Q: A tyrosine sits on a target loop, in a patch rich in aspartate and glutamate. The protein is a right-handed beta helix domain-containing protein from Erysipelotrichales, possibly just one domain of it, and the binder is a 125-residue nanobody.

Target sequence: MRVIKNQTFDEERALYGSNQVEIVGCQFDGDADGESACKECSNLIVNDCYFNLRYPFWHNHTLSIKESTLTENCRAALWYSSDITIDNTSMLGIKALRECHHVKINDCTIQSPEFGWSVDDIEMN

Starting nanobody: EVQLQASGGGFVQPGGSLRLSCAASGYTFSLYAVGWFRQAPGKEREFVSAIYPHGSGTTYYADSVKGRFTISRDNSKNTVYLQMNSLRAEDTATYYCAPAKPRNGNFEASEIDYWGQGTQVTVSS

Co-folded model of the target and the binder:
Amino acid sequence: MRVIKNQTFDEERALYGSNQVEIVGCQFDGDADGESACKECSNLIVNDCYFNLRYPFWHNHTLSIKESTLTENCRAALWYSSDITIDNTSMLGIKALRECHHVKINDCTIQSPEFGWSVDDIEMN
Amino acid sequence: EVQLQASGGGFVQPGGSLRLSCAASGYTFSLYAVGWFRQAPGKEREFVSAIYPHGSGTTYYADSVKGRFTISRDNSKNTVYLQMNSLRAEDTATYYCAPAKPRNGNFEASEIDYWGQGTQVTVSS
């Protein structure tokens, strides 16, 4: 598994199509139009990361997010995705989690208008 | 309302040290990047240092202060600090803190109107 540490990304589709990657201490932030970070990823582990750009994590399959922040600028995070585990993470953007399957959410702060539309098999603690 | 109030300035001889503090209120400090900025008389406000909330507090410094200044934060106290060592006359300025975002390879304040009174640092024999 490839590990990416302490990098800052602001490009469109940063890390597109990554498979079996762990990102640690990374920031998705900047003045470029950096939409769609981590699109089309599989077996992605996200730990202690900061997301401040719109549409992260579209079309993800087998995704673990922990100890992270998705700010209010992360509009429409986590669409069309499956096998998702989210732990101790803030999700503050509108329309988080749509058209998703097999979702576990633990110890998260969720302030997301229209959260969780069309989500199948969701467990929240 | 959002407020960031800097303190800890003073008069110090060249080669001396000071530690600045900045107390934040009115928003969730622990979720966002924060920075120090300074303005000398007759000059534009300039970036000094910034710190992200994640990635072991990923830090950035203006070239003029690298190796002499250290930024840190304590999210439980909603406070950001600036340890200034090996101070020089050109460090004389009013120092301000504000939420920060990347711009053109440096950082800028996210909201201009969040500036407090700042704290004066005077380095002189």

How do the two meet?

A: The structures and effects described here come from prediction, with no binding measurements behind them. Residues are numbered sequentially along each chain, not by an antibody scheme.

The tyrosine is target Y50, and the binder's CDR2 residues Y52, P53 and H54 gather around it. CDR1 lies against target T71, E72 and L92, while CDR3 reaches target D29 and G30. Each mutant is compared with the baseline, meaning the best design so far, initially the starting nanobody.

Q: True or false: A33P, in CDR1, changes predicted binding very little.

A: True. Binder A33 only grazes target Y50, whereas proline rests against it. The added contact brings no clear benefit, and the baseline keeps alanine.

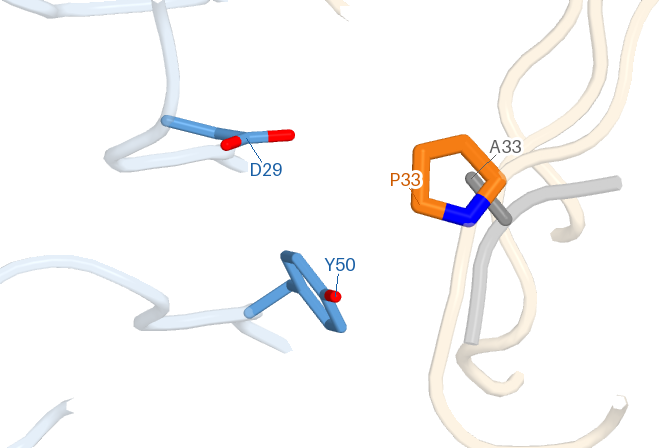
A33P near target D29 and Y50, with the old side chain in gray, the new one in orange and target residues in blue. Dashes in these pictures mark polar contacts in a single prediction; the text goes by what most predictions agree on, which may be fewer bonds.

Q: Is predicted binding increased, decreased or unchanged by Y52R in CDR2?

A: Greatly decreased. Binder Y52 lies against target Q27, D29 and Y50 and hydrogen-bonds to D29. With arginine, no reliable bound arrangement emerges. A positive charge might seem suited to the aspartate, but a flexible chain probably cannot replace the ring's fit.

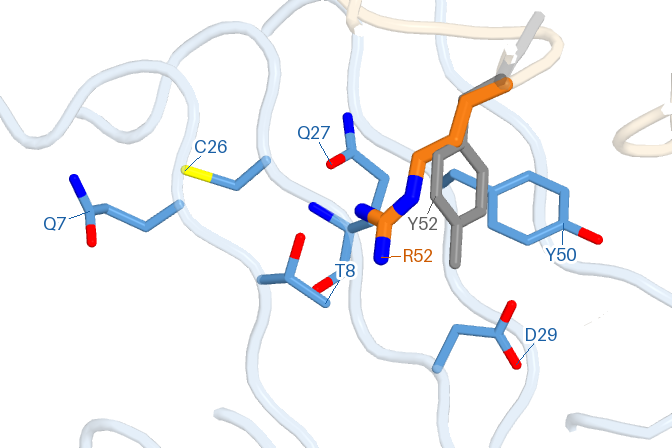
Y52R laid onto the baseline pose, with target Q7, T8, C26, Q27, D29 and Y50.

Q: Does Y52F bring about stronger predicted binding than the baseline?

A: No, it weakens sharply, and the binder cannot be placed with confidence. Phenylalanine keeps the ring and lacks only the hydroxyl, which suggests that the hydrogen bond to target D29 is a key part of the tyrosine's job.

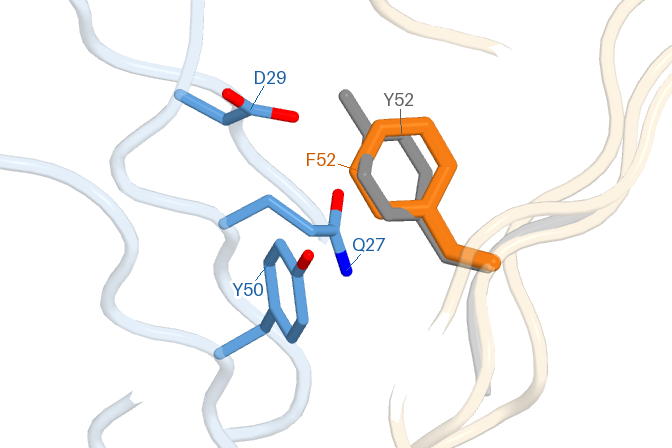
Y52F superimposed on the baseline pose, beside target Q27, D29 and Y50.

Q: Does Y52H leave modelled binding intact?

A: No, it impairs it severely, again leaving the pose uncertain. Histidine is aromatic and can donate a hydrogen bond, but it is shorter than tyrosine. It may be unable to reach target D29 while lying against Q27 and Y50.

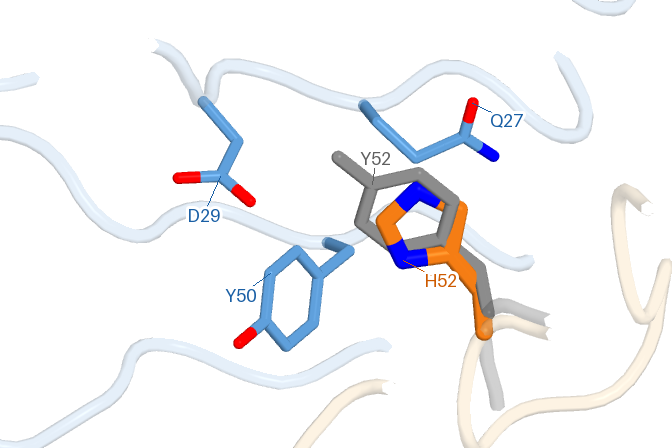
Y52H overlaid on the baseline pose, with target Q27, D29 and Y50.

Q: Summarise the predicted binding consequence of Y52G.

A: Much reduced binding. Glycine removes both the ring and the hydroxyl, and no dependable complex is found. Added flexibility apparently cannot make up for them, so Y52 stays.

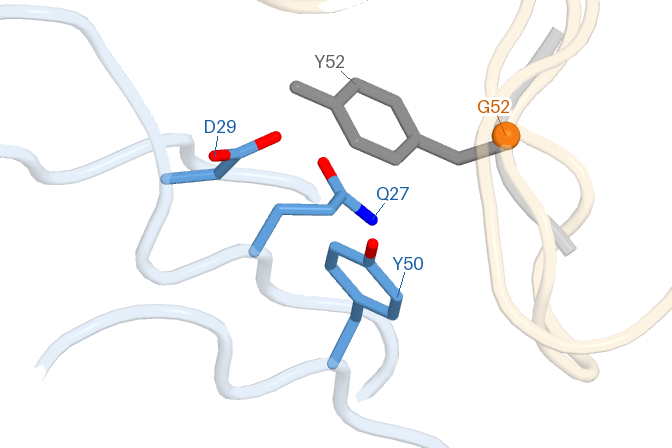
Y52G laid onto the baseline pose, near target Q27, D29 and Y50.

Q: Does K101R, in CDR3, reduce the binder's predicted affinity?

A: No, affinity seems to increase. The lysine has no consistent contact with the target, while arginine forms a salt bridge with target D29. The charge is the same, so the advantage plausibly comes from the reach and broad hydrogen-bonding tip of arginine.

Elsewhere, binder N104 gains a backbone hydrogen bond to target D31, and binder T58 stops packing against target Q27. K101R joins the baseline.

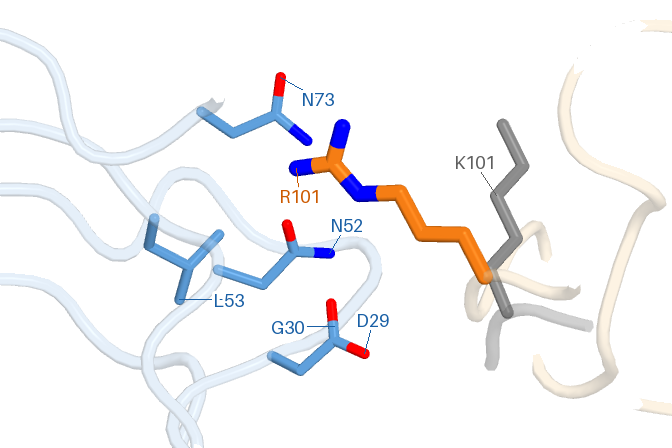
K101R among target D29, G30, N52, L53 and N73.

Q: True or false: P102G, also in CDR3, makes little difference to predicted binding.

A: True. Proline sits against target D29 and G30. Glycine gives up that contact but makes a backbone hydrogen bond to D29, perhaps using the amide hydrogen that proline lacks. The trade appears even, and the change is not kept.

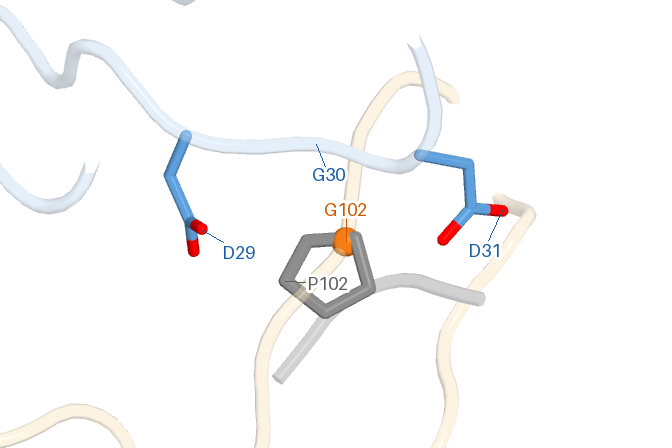
P102G beside target D29, G30 and D31.

Q: Classify the predicted effect of P102R on binding as increased, decreased or unchanged.

A: Greatly increased. In place of proline's contact with target D29 and G30, arginine lies along T8 and D29, forms a salt bridge with D10 and makes a backbone hydrogen bond to D29. Glycine offers a backbone bond too without improving matters, so the long, positive side chain probably supplies the gain.

Binder A33 also settles against target Y50 and makes a backbone hydrogen bond to it, while binder L31 eases away from target T69. The baseline is now K101R/P102R.

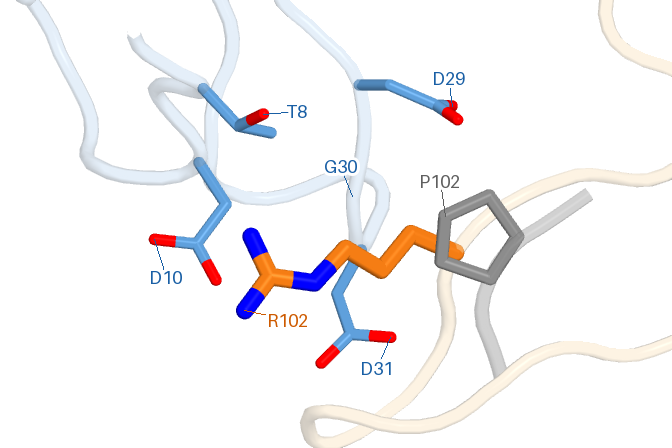
P102R with target T8, D10, D29, G30 and D31.

Q: Is Y52S expected to bind more strongly than this baseline?

A: No, far more weakly, with no trustworthy pose. Serine has a hydroxyl but holds it close to the backbone, probably too far from target D29, and has no ring to lay against Q27 and Y50. The new CDR3 arginines do not compensate.

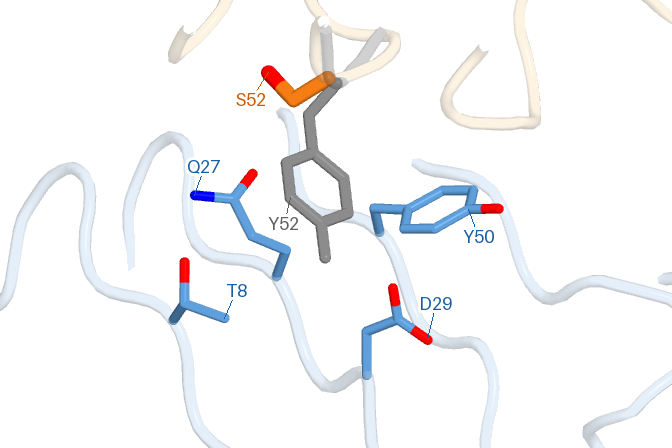
Y52S superimposed on the baseline pose, with target T8, Q27, D29 and Y50.

Q: Does Y32L, in CDR1, leave predicted binding intact?

A: No, it impairs it badly. Binder Y32 rests on target T71 and E72 and hydrogen-bonds to E72, whereas leucine keeps no stable contact. Binder A33 also loses its backbone bond to target Y50, though binder L31 regains contact with target T69. This polar spot seems to need more than hydrophobic bulk, and Y32 stays.

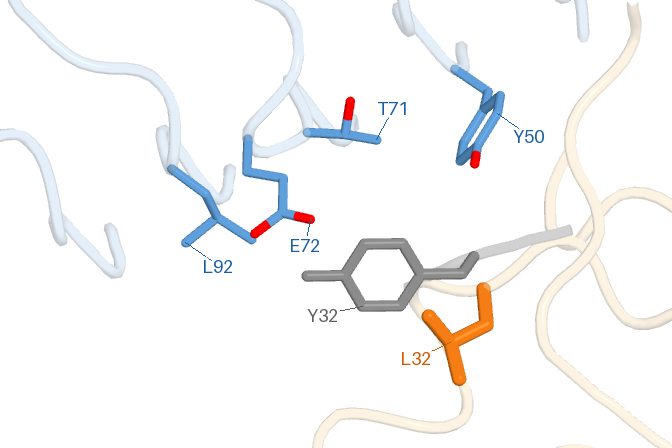
Y32L near target Y50, T71, E72 and L92.

Q: What is the predicted binding consequence of E111D in CDR3?

A: Essentially unaltered binding. Neither glutamate nor the shorter aspartate engages the target, and the charge is preserved. Binder L31 moves against target T69 with no evident benefit, so the baseline stands.

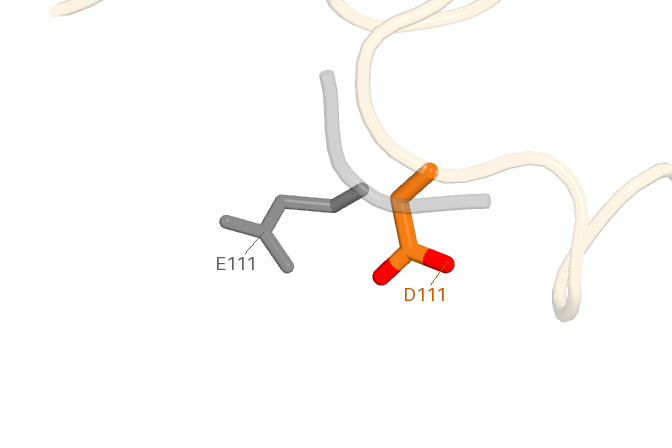
E111D, with no target residue close enough to be drawn.

Q: Does Y52V reduce predicted affinity?

A: Yes, affinity seems to fall steeply, and no convincing pose appears. Valine is short and branched, with nothing to offer target D29 as a hydrogen bond. Taken together, the replacements suggest that this position needs the ring and the distant hydroxyl at once.

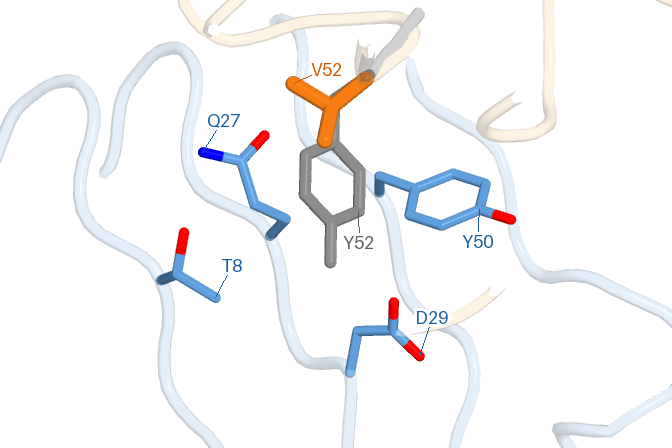
Y52V overlaid on the baseline pose, beside target T8, Q27, D29 and Y50.

Q: True or false: L31E, in CDR1, changes modelled binding very little.

A: False; it deteriorates greatly. Binder L31 only brushes target Y50, T69 and S90, yet with glutamate the binder has no well-defined position. Such light contacts do not explain the loss. One possibility is that a new negative charge is unwelcome against so acidic a target. Leucine stays.

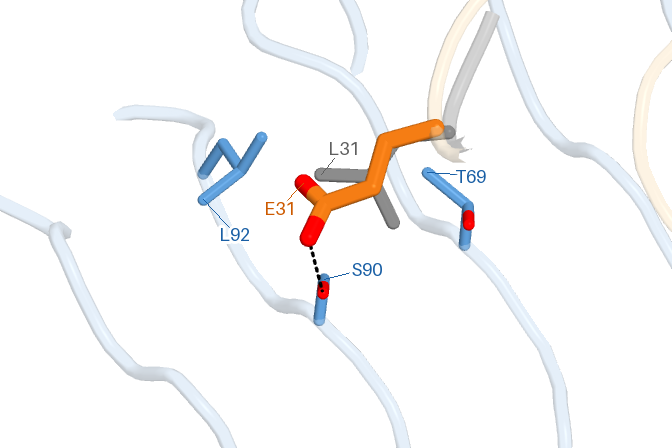
L31E near target T69, S90 and L92.

Q: Is predicted binding increased, decreased or unchanged by N104Q in CDR3?

A: About unchanged. Asparagine and glutamine both make a backbone hydrogen bond to target D31, so the longer side chain may matter little. Binder R102 gains contact with target G30. Meanwhile binder A33 loosens from target Y50, and binder H54 loses its packing against target T69 and its bond to the E67 backbone. The change is not kept.

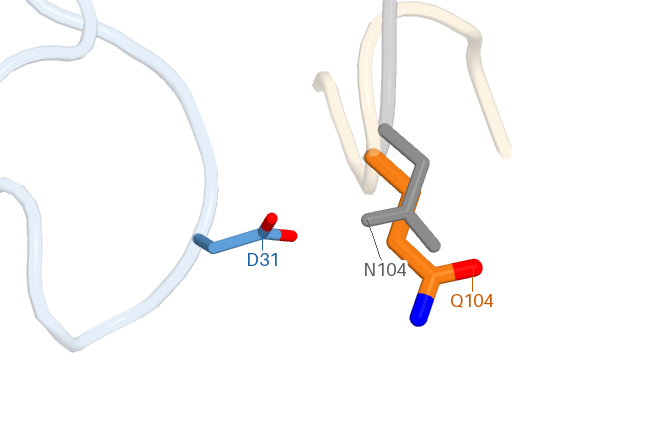
N104Q beside target D31.

Q: Does R101E bring about stronger predicted binding?

A: No, binding weakens drastically, and the pose becomes unreliable. In the present baseline, binder R101 no longer shows its earlier salt bridge and only skims target D29, G30, N52, L53 and N73. Even so, reversing the charge puts an acid near D29, and repulsion is a likely contributor.

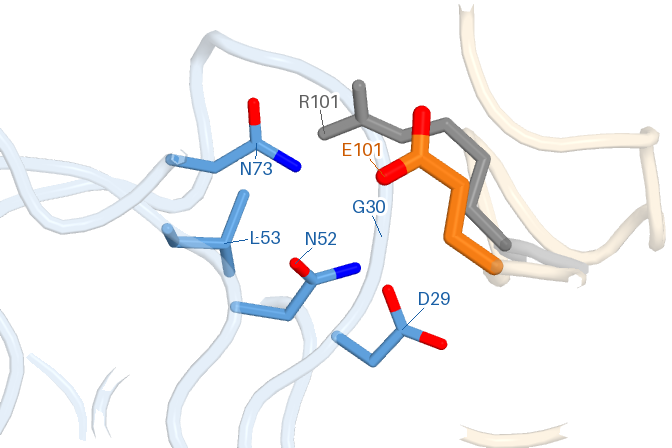
R101E laid onto the baseline pose, among target D29, G30, N52, L53 and N73.

Q: Does H54R, in CDR2, leave predicted binding intact?

A: No, it impairs it, though less than the Y52 changes do. Histidine nestles against target D48, C49, Y50, S68 and T69, hydrogen-bonding to D48, T69 and the E67 backbone. Arginine keeps much of this, forms a salt bridge with D48 and adds a bond to the S68 backbone, but no longer packs against T69.

The contacts alone do not account for the decline. The compact ring may simply fit better than a long, flexible chain, and H54 stays.

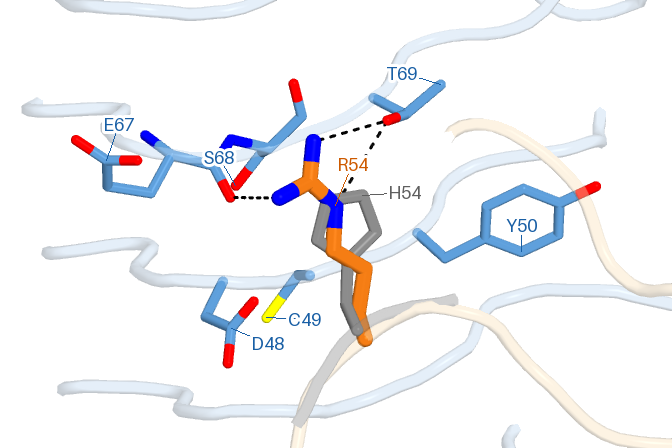
H54R with target D48, C49, Y50, E67, S68 and T69.

Q: Summarise the predicted binding consequence of R103G in CDR3.

A: Little or no alteration. Binder R103 forms a salt bridge with target D31, which glycine hardly reaches. Binder A33 loses its packing against target Y50, and binder L31 gains contact with target T69. This salt bridge seems dispensable, perhaps because water competes for it, but removing it gains nothing and the baseline keeps R103.

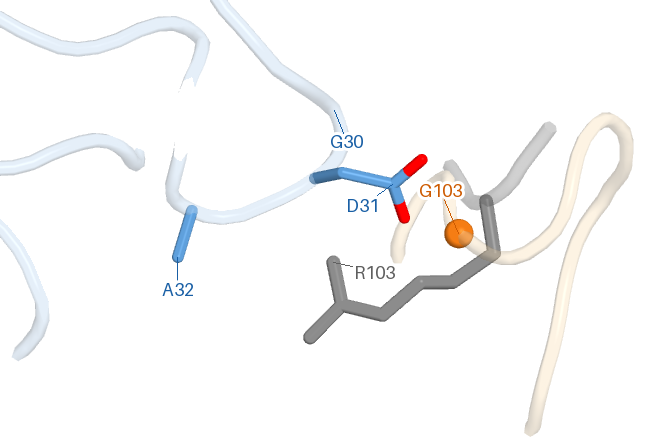
R103G near target G30, D31 and A32.

Q: Does R101I reduce the binder's predicted affinity?

A: Yes, affinity seems to drop a long way. Isoleucine lacks even the arginine's light contacts around target D29. Binder R102 loses its backbone bond to D29, and binder A33 loses both its bond to and its packing against target Y50, although binder L31 meets target T69.

Isoleucine is neutral, so repulsion cannot be the whole story at this position. Since lysine also does less well, arginine may contribute both positive charge and a shape that supports the neighbouring contacts.

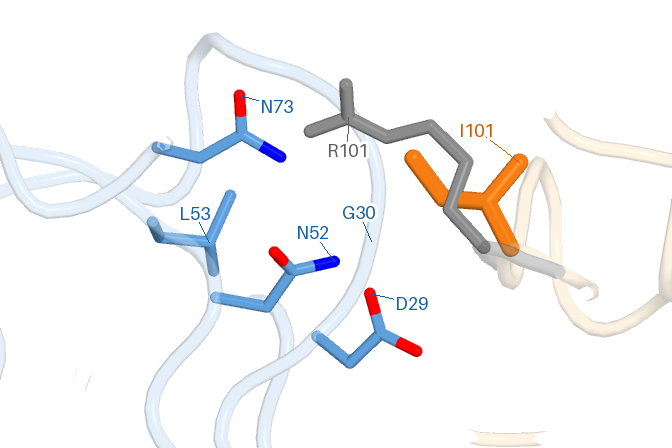
R101I among target D29, G30, N52, L53 and N73.

Q: Which design comes out best overall?

A: K101R/P102R, which is predicted to bind far better than the starting nanobody. Its modelled interface carries moderate confidence.

Final nanobody: EVQLQASGGGFVQPGGSLRLSCAASGYTFSLYAVGWFRQAPGKEREFVSAIYPHGSGTTYYADSVKGRFTISRDNSKNTVYLQMNSLRAEDTATYYCAPARRRNGNFEASEIDYWGQGTQVTVSS

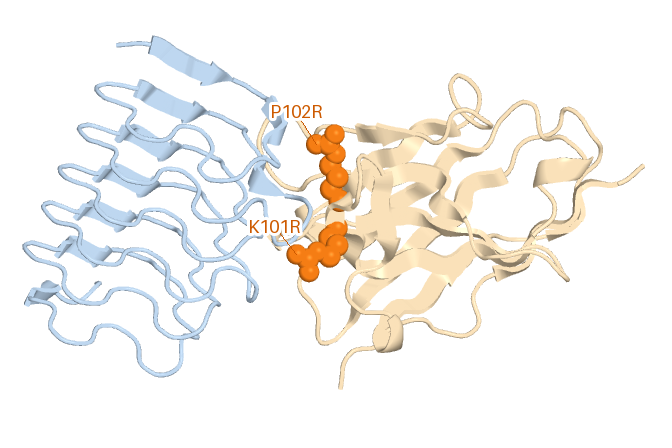
The final complex, with the target in pale blue, the binder in pale orange and the changed side chains, R101 and R102, as orange spheres.

Q: What does this target want from a binder?

A: The predictions favor tyrosines that both pack and hydrogen-bond to an acid: binder Y52 against target Q27, D29 and Y50, and binder Y32 against target T71 and E72. They also prefer histidine to arginine at binder position 54, between target D48 and T69. Binder P53, G55, T58 and Y60 add contacts, but their importance is untested.

In CDR3 they favor arginine at 101, near target D29, and at 102, where it reaches target D10. Binder positions 33, 103, 104 and 111 tolerate the changes tried without improving.

They argue against replacing either tyrosine, putting glutamate at binder position 31 or 101, or putting isoleucine at 101. Positive charge is favored only in particular places on this acidic surface, and arginine is predicted to weaken binding where it displaces the ring at binder position 52 or 54.